A phenylalanine on a strand of the mite allergen Lep d 7-like protein from Centruroides sits in the middle of this binding site, between a pair of aromatic neighbors and a hydrophobic helix. The binder is a 65-residue helical miniprotein. Nothing here is measured experimentally: all structures and binding effects are computational predictions.

Target sequence: MKTIIAIFTLFHLAISQNVSLLLQSSSVQIGNGNEFIDKLLTVTKLAYGHQLDPHPLPDMGLNFEKRFILITYRGKAQLHDGVLSGLTSMHRDDDCTMQYNSDGFHVNVPLGLGVLHFDYTGTISFMNVGPAIKISGSVGYVSVEMEIEAKTGSEPELKEFRIIEMKGFDMKIRNRLLLNSVVKIISKMVFKLFNPQIKNIIEKEVRGMIAEKLKTLKLPM

Starting binder: NEEIEEKKEEIRELEKEIAALKEELAELKENGDDEGADRVEFEIFKLLPRYYQLVKEVEELEAEE

Here is the predicted structure of the unmutated complex.
């Protein structure tokens, strides 16, 4: 079913329940889901503009290991003072899809972000000893699936916000005395732990900002 | 500072040893010698704790100056 058709169907249902209110209501009642979502993203960017670039990141702990027959070598990275830039690149990636059922309606939205850049300061230790480091890098593109649900008689809510793919992920570990070729020995192990954690952080932070602004928008209810 | 330079020299020696082992590891992997590659990788990992410790010690000493 095409998103435009689903939106018009819900518009007619709302009219049958409250003709005067529906005719006076928001752009969702007179437009398609794309316009509603684009407005949601715009108000989110305006409201959080100073916090979106740079965006502070929570502290992160990474525990990695390499097992050999006689011994397991363990390393740890403790990261702080993280920042992320590029969240203002958030946009609708394709047409919304809208589904109606007896309990209400759902809007499924593909979102994109990128490029994103990140920086952390911290320490890296191997068998409990190690120097200060910086971690920096980028994500070329982030693909998100978002679901908004509006049950009959209830406030709209963000039901799902999930990163489905991160492309062009690059990460570097730096210290002025560490030789890069030696750092590369552990970089893959660190990357495997850092990647899912930064993914979850981005997902949680962006989800929270959008969910908050969703409460401020009028839907066809 | 003589202590700093002694530690930096040890860092350089460890870097040379690790580089040589990495070259050996690459050749063993290219030849499909998995047992030899695992042994050489173990030798590299044995050097990492001392290497990281020395870097930290030099940074601490240089910060005191």
């Amino acid at each position: 079913m095409k998103t435009i058709i689903a939106i018009f169907t819900l518009f007619h249902l709302a009219i049958s329940q409250n003709v005067s209110l529906l005719l006076q209501s928001s752009s969702v009642q007179i437009g398609n889901g794309n316009e509603f979502i684009d407005k949601l993203l715009t108000v989110t960017k305006l409201a959080y503009g100073h916090q979106l670039d740079p965006h502070p990141l929570p502290d992160m702990g990474l525990n990695f290991e390499k097992r050999f027959i006689l011994i397991t070598y363990r390393g740890k990275a403790q990261l702080h003072d993280g920042v992320l830039s590029g969240l203002t690149s958030m946009h609708r990636d394709d047409d919304c899809t809208m589904q109606y059922n007896s309990d209400g309606f759902h809007v499924n939205v593909p979102l994109g972000l990128g490029v994103l850049h990140f920086d952390y300061t911290g320490t890296i230790s191997f068998m409990n000893v190690g120097p200060a480091i910086k971690i920096s890098g980028s994500v070329g593109y982030v693909s998100v699936e978002m679901e908004i649900e509006a049950k009959t008689g209830s406030e709209p809510e963000l039901k799902e916000f999930r990163i489905i793919e991160m492309k062009g992920f690059d990460m570097k570990i730096r210290n002025r005395l560490l030789l890069n070729s030696v750092v590369k020995i552990i970089s893959k192990m660190v990357f495997k732990l850092f990647n899912p954690q930064i993914k979850n952080i981005i997902e949680k932070e962006v989800r929270g900002m959008i969910a908050e602004k969703l409460k401020t928008l009028k839907l066809p209810m | 500072n003589e202590e700093i330079e002694e530690k930096k020299e040890e860092i350089r020696e460890l870097e040379k040893e690790i580089a040589a082992l990495k070259e050996e590891l690459a050749e063993l992997k290219e030849n499909g010698d998995d047992e030899g590659a695992d042994r050489v990788e173990f030798e590299i990992f044995k050097l990492l704790p001392r290497y990281y410790q020395l870097v930290k010690e030099v940074e601490e000493l240089e910060a005191e100056e």

That central residue is the target's Phe126. The binder's second helix runs across it, while its first meets the target around Leu179 to Ile185. Every residue numbered above 65 belongs to the target, and the rest to the binder. Each round is compared with the parent sequence, the best design so far.

## Round 1: positions 42 and 55

The mutations are phenylalanine 42 to tyrosine and valine 55 to serine. On the second helix, Phe42 rests against Phe68, Ile71 and Tyr73, and Val55 against Pro131, Leu177 and Leu178. The predicted effect on binding is strongly detrimental. No reliable complex emerges. Serine may be too small and polar for its greasy surroundings, but either mutation could be responsible.

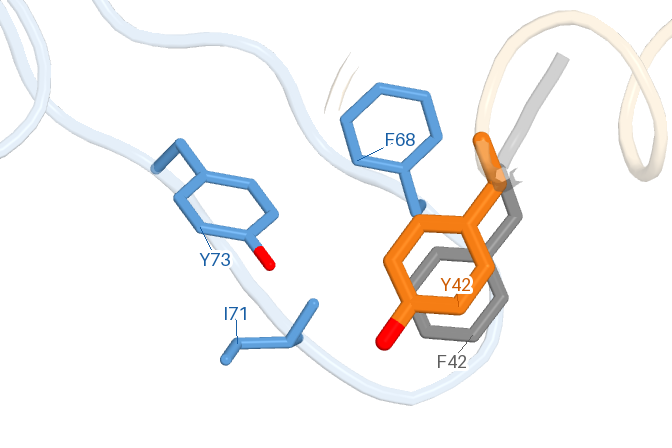
Phenylalanine 42 to tyrosine beside Phe68, Ile71 and Tyr73, with the old side chain gray, the new one orange and target residues blue. These views use one predicted model apiece and draw its polar contacts as dashes; the description keeps to bonds found in a majority of the models.

## Round 2: positions 51 and 55

Tyrosine 51 to isoleucine comes with valine 55 to leucine. Tyr51 touches Leu178 and Val182 and hydrogen-bonds to the Leu179 backbone, next to Val55's patch. This binder is predicted to be a weaker hit than the parent. Its placement is uncertain. Isoleucine cannot supply tyrosine's hydrogen bond, and leucine may crowd the loop.

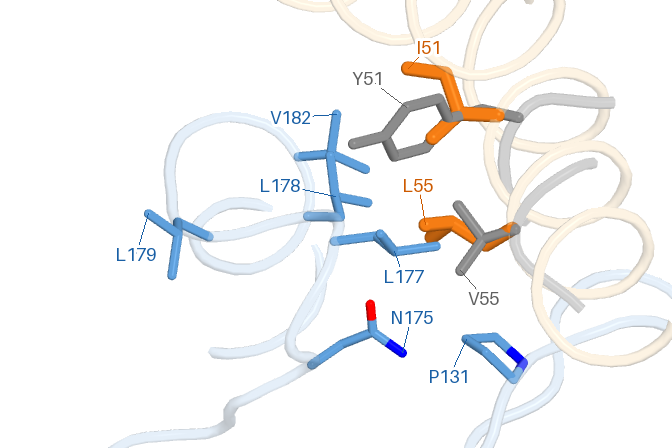
Tyrosine 51 to isoleucine and valine 55 to leucine, near Pro131, Leu177, Leu178, Leu179 and Val182.

## Round 3: positions 22 and 49

Next are lysine 22 to threonine and proline 49 to valine. Lys22, on the first helix, bonds to the Ser181 backbone and leans on Ile185; Pro49 meets Tyr73 and Phe126. The variant's affinity is estimated to be far below the parent's. The model cannot dock it convincingly. Threonine probably lacks lysine's reach, and replacing proline may reshape the helix.

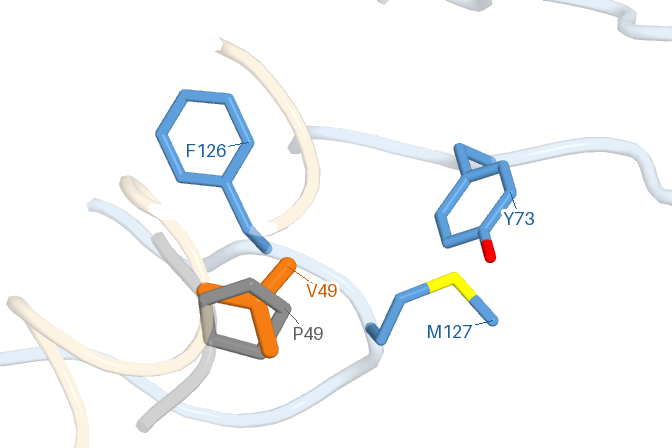
Proline 49 to valine, with Tyr73, Phe126 and Met127.

## Round 4: positions 15 and 45

This round pairs glutamate 15 to methionine with phenylalanine 45 to isoleucine. Glu15 lies against Leu179, while Phe45 spans Lys66, Phe68, Tyr73, Ile185 and Met189. The computed effect on binding is very unfavorable. There is no dependable structure to inspect, and the two mutations cannot be separated here.

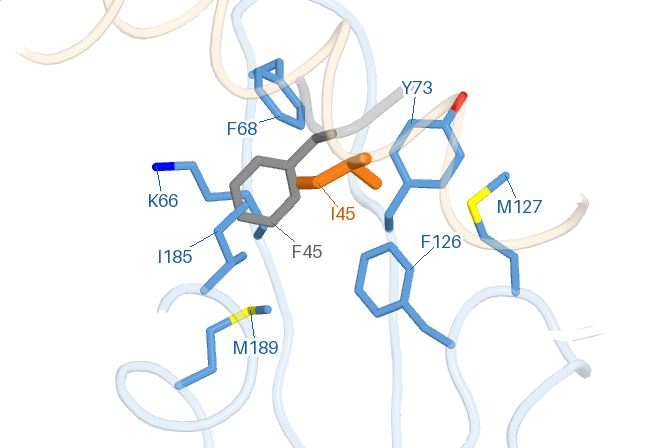
Phenylalanine 45 to isoleucine among Lys66, Phe68, Tyr73, Ile185 and Met189.

## Round 5: positions 42 and 48

Phenylalanine 42 to tyrosine returns, now with leucine 48 to isoleucine. Phe42 faces the patch around Phe68, and Leu48 bridges Phe126 and Ile185. The prediction is a weaker hit than the parent. Tyr42 keeps the same partners, but Ile48 loses Ile185 and the binder's Tyr52 loses Ile186. That points tentatively to position 48.

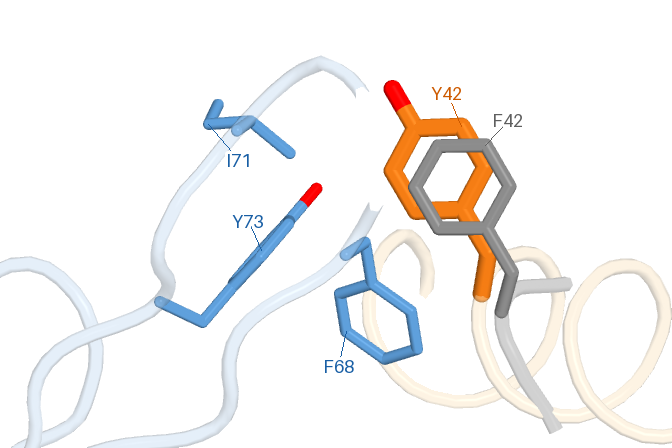
Phenylalanine 42 to tyrosine against Phe68, Ile71 and Tyr73.

## Round 6: position 45

Phenylalanine 45 to glutamine replaces the ring lying between the target's Phe68, Tyr73 and Met189. Estimated affinity is much lower than the parent's. No trustworthy binding mode remains. A flexible polar amide is probably a poor filler for this broad, mostly hydrophobic hollow.

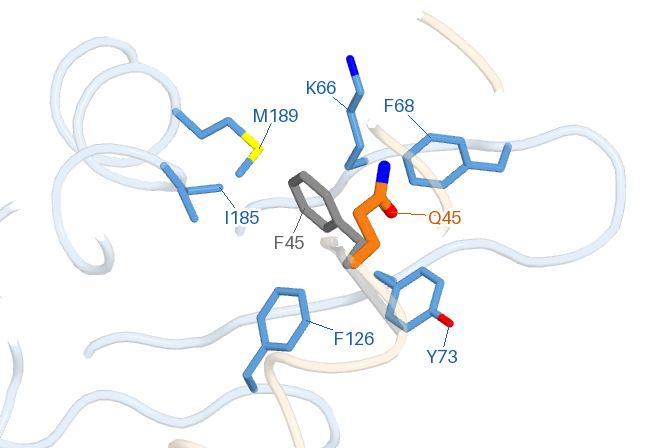
Phenylalanine 45 to glutamine, laid onto the earlier design's pose, near Phe68, Tyr73, Ile185 and Met189.

## Round 7: positions 49 and 59

Proline 49 to alanine accompanies glutamate 59 to lysine. Pro49 contacts Tyr73 and Phe126, and Glu59 hydrogen-bonds to Asn175. The modelled effect on binding is severely detrimental. The complex is too uncertain to read. Alanine offers less surface, and lysine puts positive charge near the target's Arg176; either might matter.

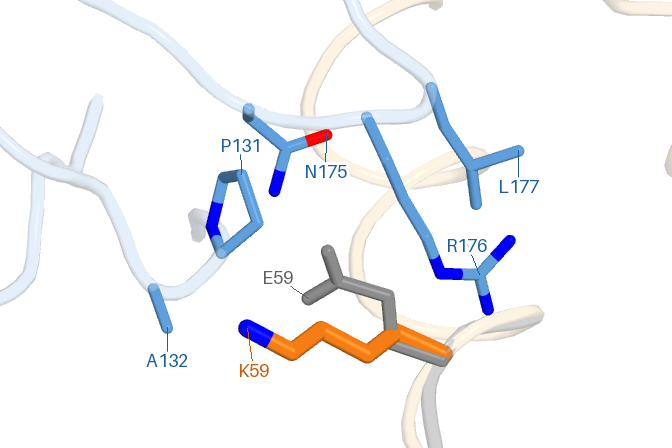
Glutamate 59 to lysine, laid onto the earlier design's pose, near Pro131, Asn175 and Arg176.

## Round 8: position 48

Leucine 48 to isoleucine now appears alone, at the contact with Phe126 and Ile185. This binder is expected to be a weaker hit than the parent. Its orientation is unresolved, but this mutation could account for round 5 by itself. Branching close to the backbone likely suits this helical position less well.

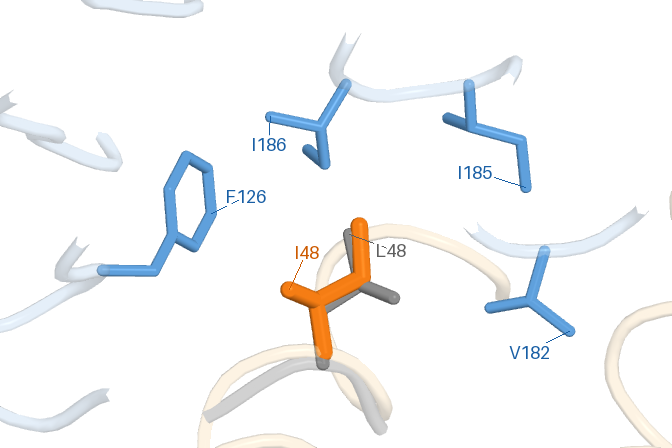
Leucine 48 to isoleucine, with Phe126, Val182, Ile185 and Ile186.

## Round 9: position 41

Glutamate 41 to arginine changes a residue that salt-bridges to Lys66 and touches Phe68. The variant's estimated affinity falls far short of the parent's. No credible complex is found, plausibly because an attractive charge pair becomes a repulsive one.

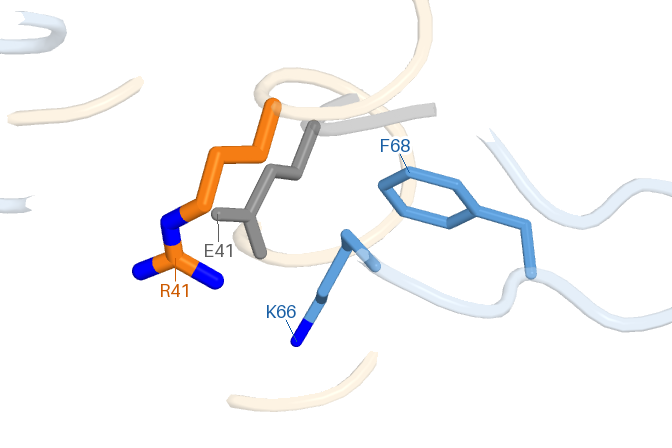
Glutamate 41 to arginine beside Lys66 and Phe68.

## Round 10: position 56

Lysine 56 to arginine alters a side chain lying along the Gly130 and Pro131 loop. The predicted effect on binding is favorable. Arg56 also reaches Val129, while Glu59 gains Pro131 and a hydrogen bond to the Ala132 backbone. The broader side chain may seat this end of the helix better. This becomes the parent.

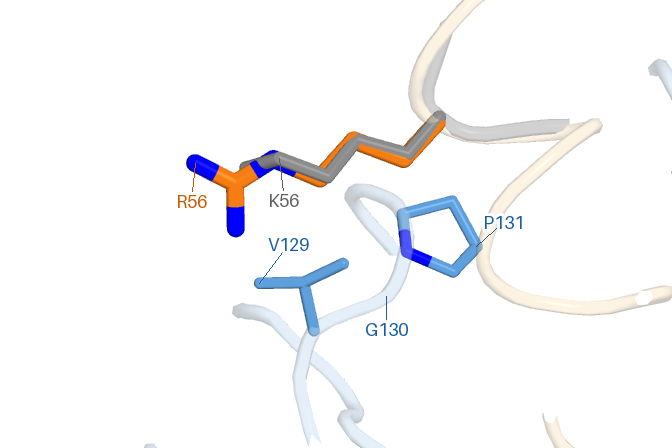
Lysine 56 to arginine along Val129, Gly130 and Pro131.

## Round 11: positions 22 and 49

The mutations are lysine 22 to methionine and proline 49 to phenylalanine. Lys22 engages Ser181 and Ile185, and Pro49 now touches Met127 as well as Tyr73 and Phe126. The model predicts a much weaker hit than the parent. It finds no clear fit. Methionine cannot donate lysine's hydrogen bond, and phenylalanine may be too bulky.

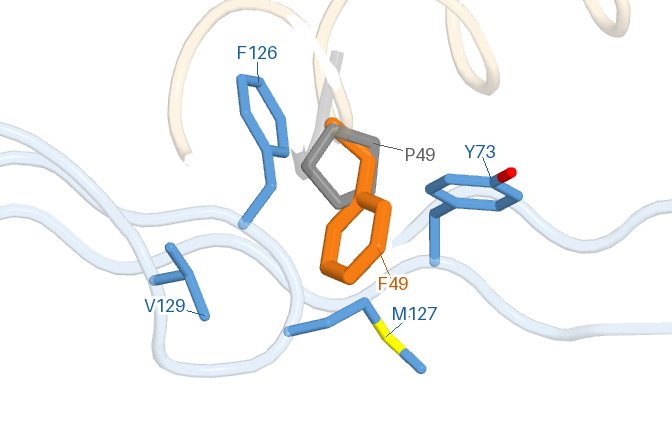
Proline 49 to phenylalanine near Tyr73, Phe126, Met127 and Val129.

## Round 12: position 15

Glutamate 15 to methionine is tried alone, at the contact with Leu179. Affinity is estimated to be far lower than the parent's. The docking is unreliable, and the old contact doesn't explain why, since methionine ought to suit a leucine neighbor. Round 4 therefore cannot be pinned on Ile45.

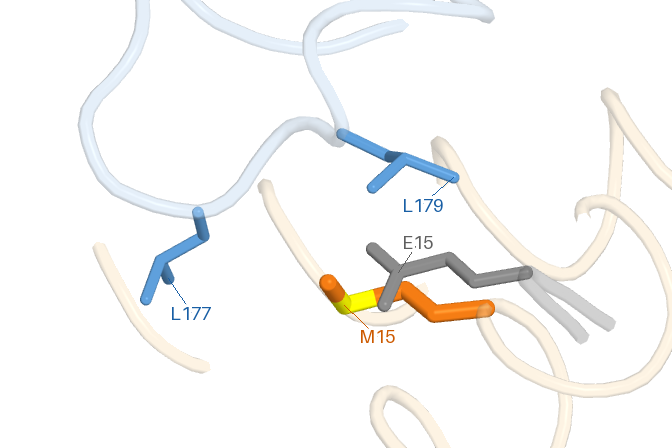
Glutamate 15 to methionine beside Leu177 and Leu179.

## Round 13: position 18

Isoleucine 18 to leucine reshapes a first-helix residue resting on Val182. The computed effect on binding is detrimental. Leu18 keeps that contact and Glu41 adds packing against Lys66, but Phe45 and Leu48 both lose Ile185. A small shift between the binder's helices may be the cause.

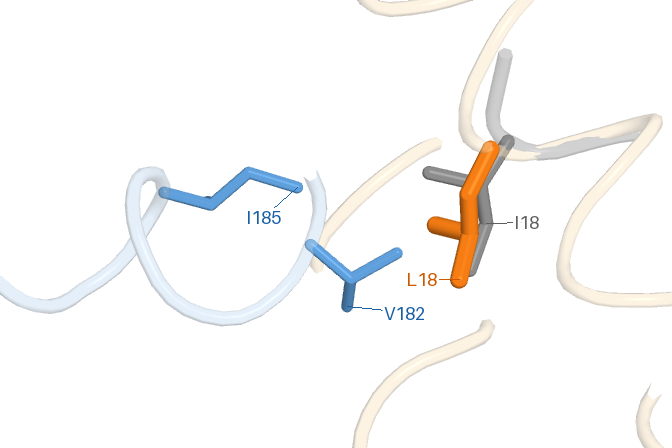
Isoleucine 18 to leucine, with Val182 and Ile185.

## Round 14: positions 49 and 55

Proline 49 to tyrosine is combined with valine 55 to isoleucine. Pro49 sits by Tyr73, Phe126 and Met127, and Val55 by Pro131, Leu177 and Leu178. This binder is predicted to be a far weaker hit than the parent. No settled arrangement emerges. Both side chains grow, so crowding is possible, though smaller replacements also featured in poorer variants.

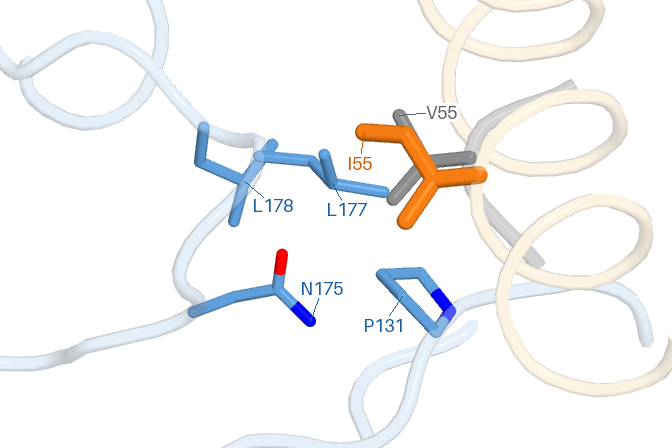
Valine 55 to isoleucine among Pro131, Asn175, Leu177 and Leu178.

## Round 15: positions 38 and 52

Aspartate 38 to tyrosine comes with tyrosine 52 to phenylalanine. Asp38 only grazes Phe68, whereas Tyr52 nestles among Ile124, Phe126, Pro131, Leu178 and Ile186. The variant's estimated affinity is higher than the parent's.

Tyr38 covers Phe68 and Ile69 and hydrogen-bonds to the Ile69 backbone. Phe52 gives up Leu178 but adds Ser125, Gly130 and Val182. Elsewhere, Ile44 and Leu48 lose Ile185, Leu48 gains Val182, and Lys22 trades its Ser181 hydrogen bond for packing. The gain could come from the new ring at the edge, from removing a hydroxyl from a greasy pocket, or both. Both mutations carry forward.

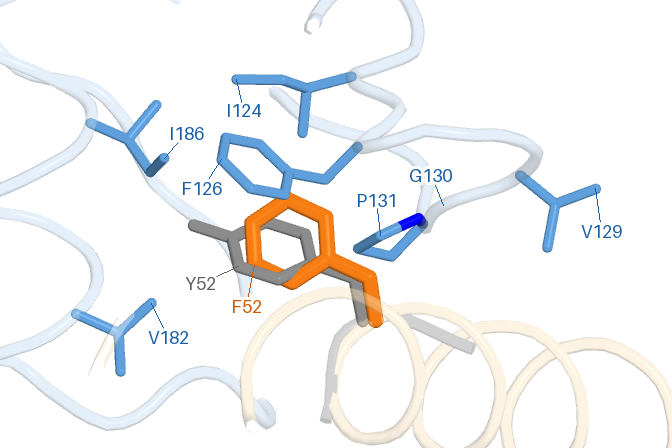
Tyrosine 52 to phenylalanine among Ile124, Phe126, Pro131, Val182 and Ile186.

## Round 16: positions 15 and 56

Glutamate 15 to aspartate is paired with arginine 56 to lysine, a reversion. In the parent, Glu15 touches Leu179 and Arg56 touches Gly130. The predicted effect on binding is favorable.

Asp15 keeps Leu179 and adds hydrogen bonds with Ser181, while Lys56 contacts Val129 and Gly130. The binder's Ile11 reaches Leu179, and Lys8 reaches Leu177 despite approaching the like-charged Arg176. Ile18 loses Val182 and Pro49 loses Met127. The shorter acid may draw the first helix closer, although its contribution isn't isolated. Both mutations are kept.

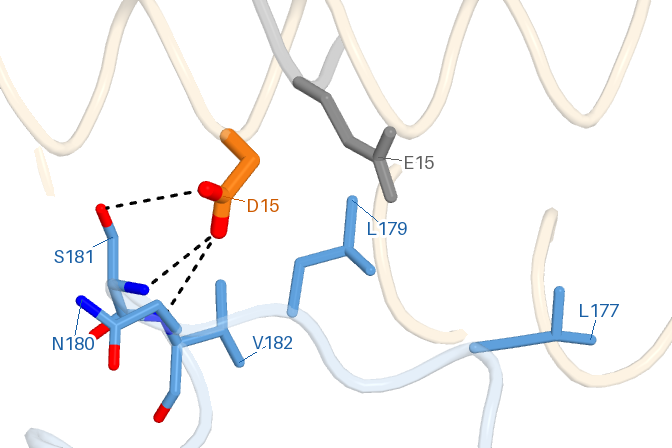
Glutamate 15 to aspartate near Leu177, Leu179, Asn180 and Ser181.

## What the predictions favor

The round 16 design is the best overall, with a confidently modelled interface and much better predicted binding than the start. It differs by Asp15, Tyr38 and Phe52.

Final binder: NEEIEEKKEEIRELDKEIAALKEELAELKENGDDEGAYRVEFEIFKLLPRYFQLVKEVEELEAEE

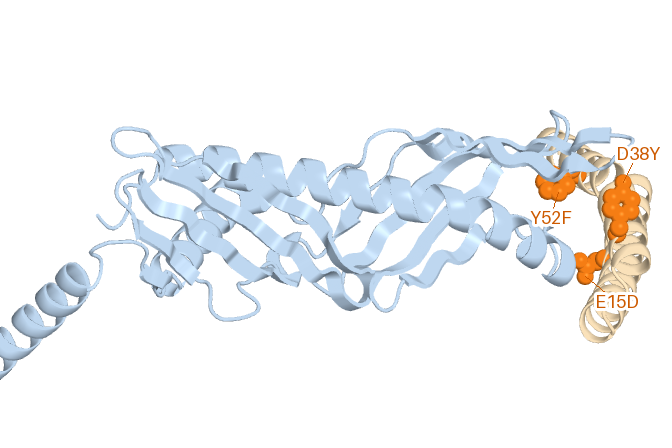
The final complex, with the target pale blue, the binder pale orange and side chains that differ from the start as orange spheres.

The predictions favor a hydrophobic core around the target's Phe126, made of Phe45, Leu48, Pro49 and Phe52. Phe42 and Tyr38 extend it over Phe68, while Tyr51 and Val55 cover the loop around Leu177. Shape appears to matter, since swapping leucine and isoleucine at 18 or 48 lowers predicted affinity. Pro49 and Val55 are sensible to keep, though they were only ever changed alongside other residues.

Around that core, the models favor polar anchors: Glu41 for Lys66, Glu62 for Arg176, Glu59 for Asn175, and Asp15 and Lys22 for Ser181. Tyr38 and Tyr51 add hydrogen bonds to the target's backbone, and position 56 accommodates lysine or arginine. The clearest things to avoid are a positive charge at 41, a polar side chain like glutamine at 45, and methionine in place of the acid at 15.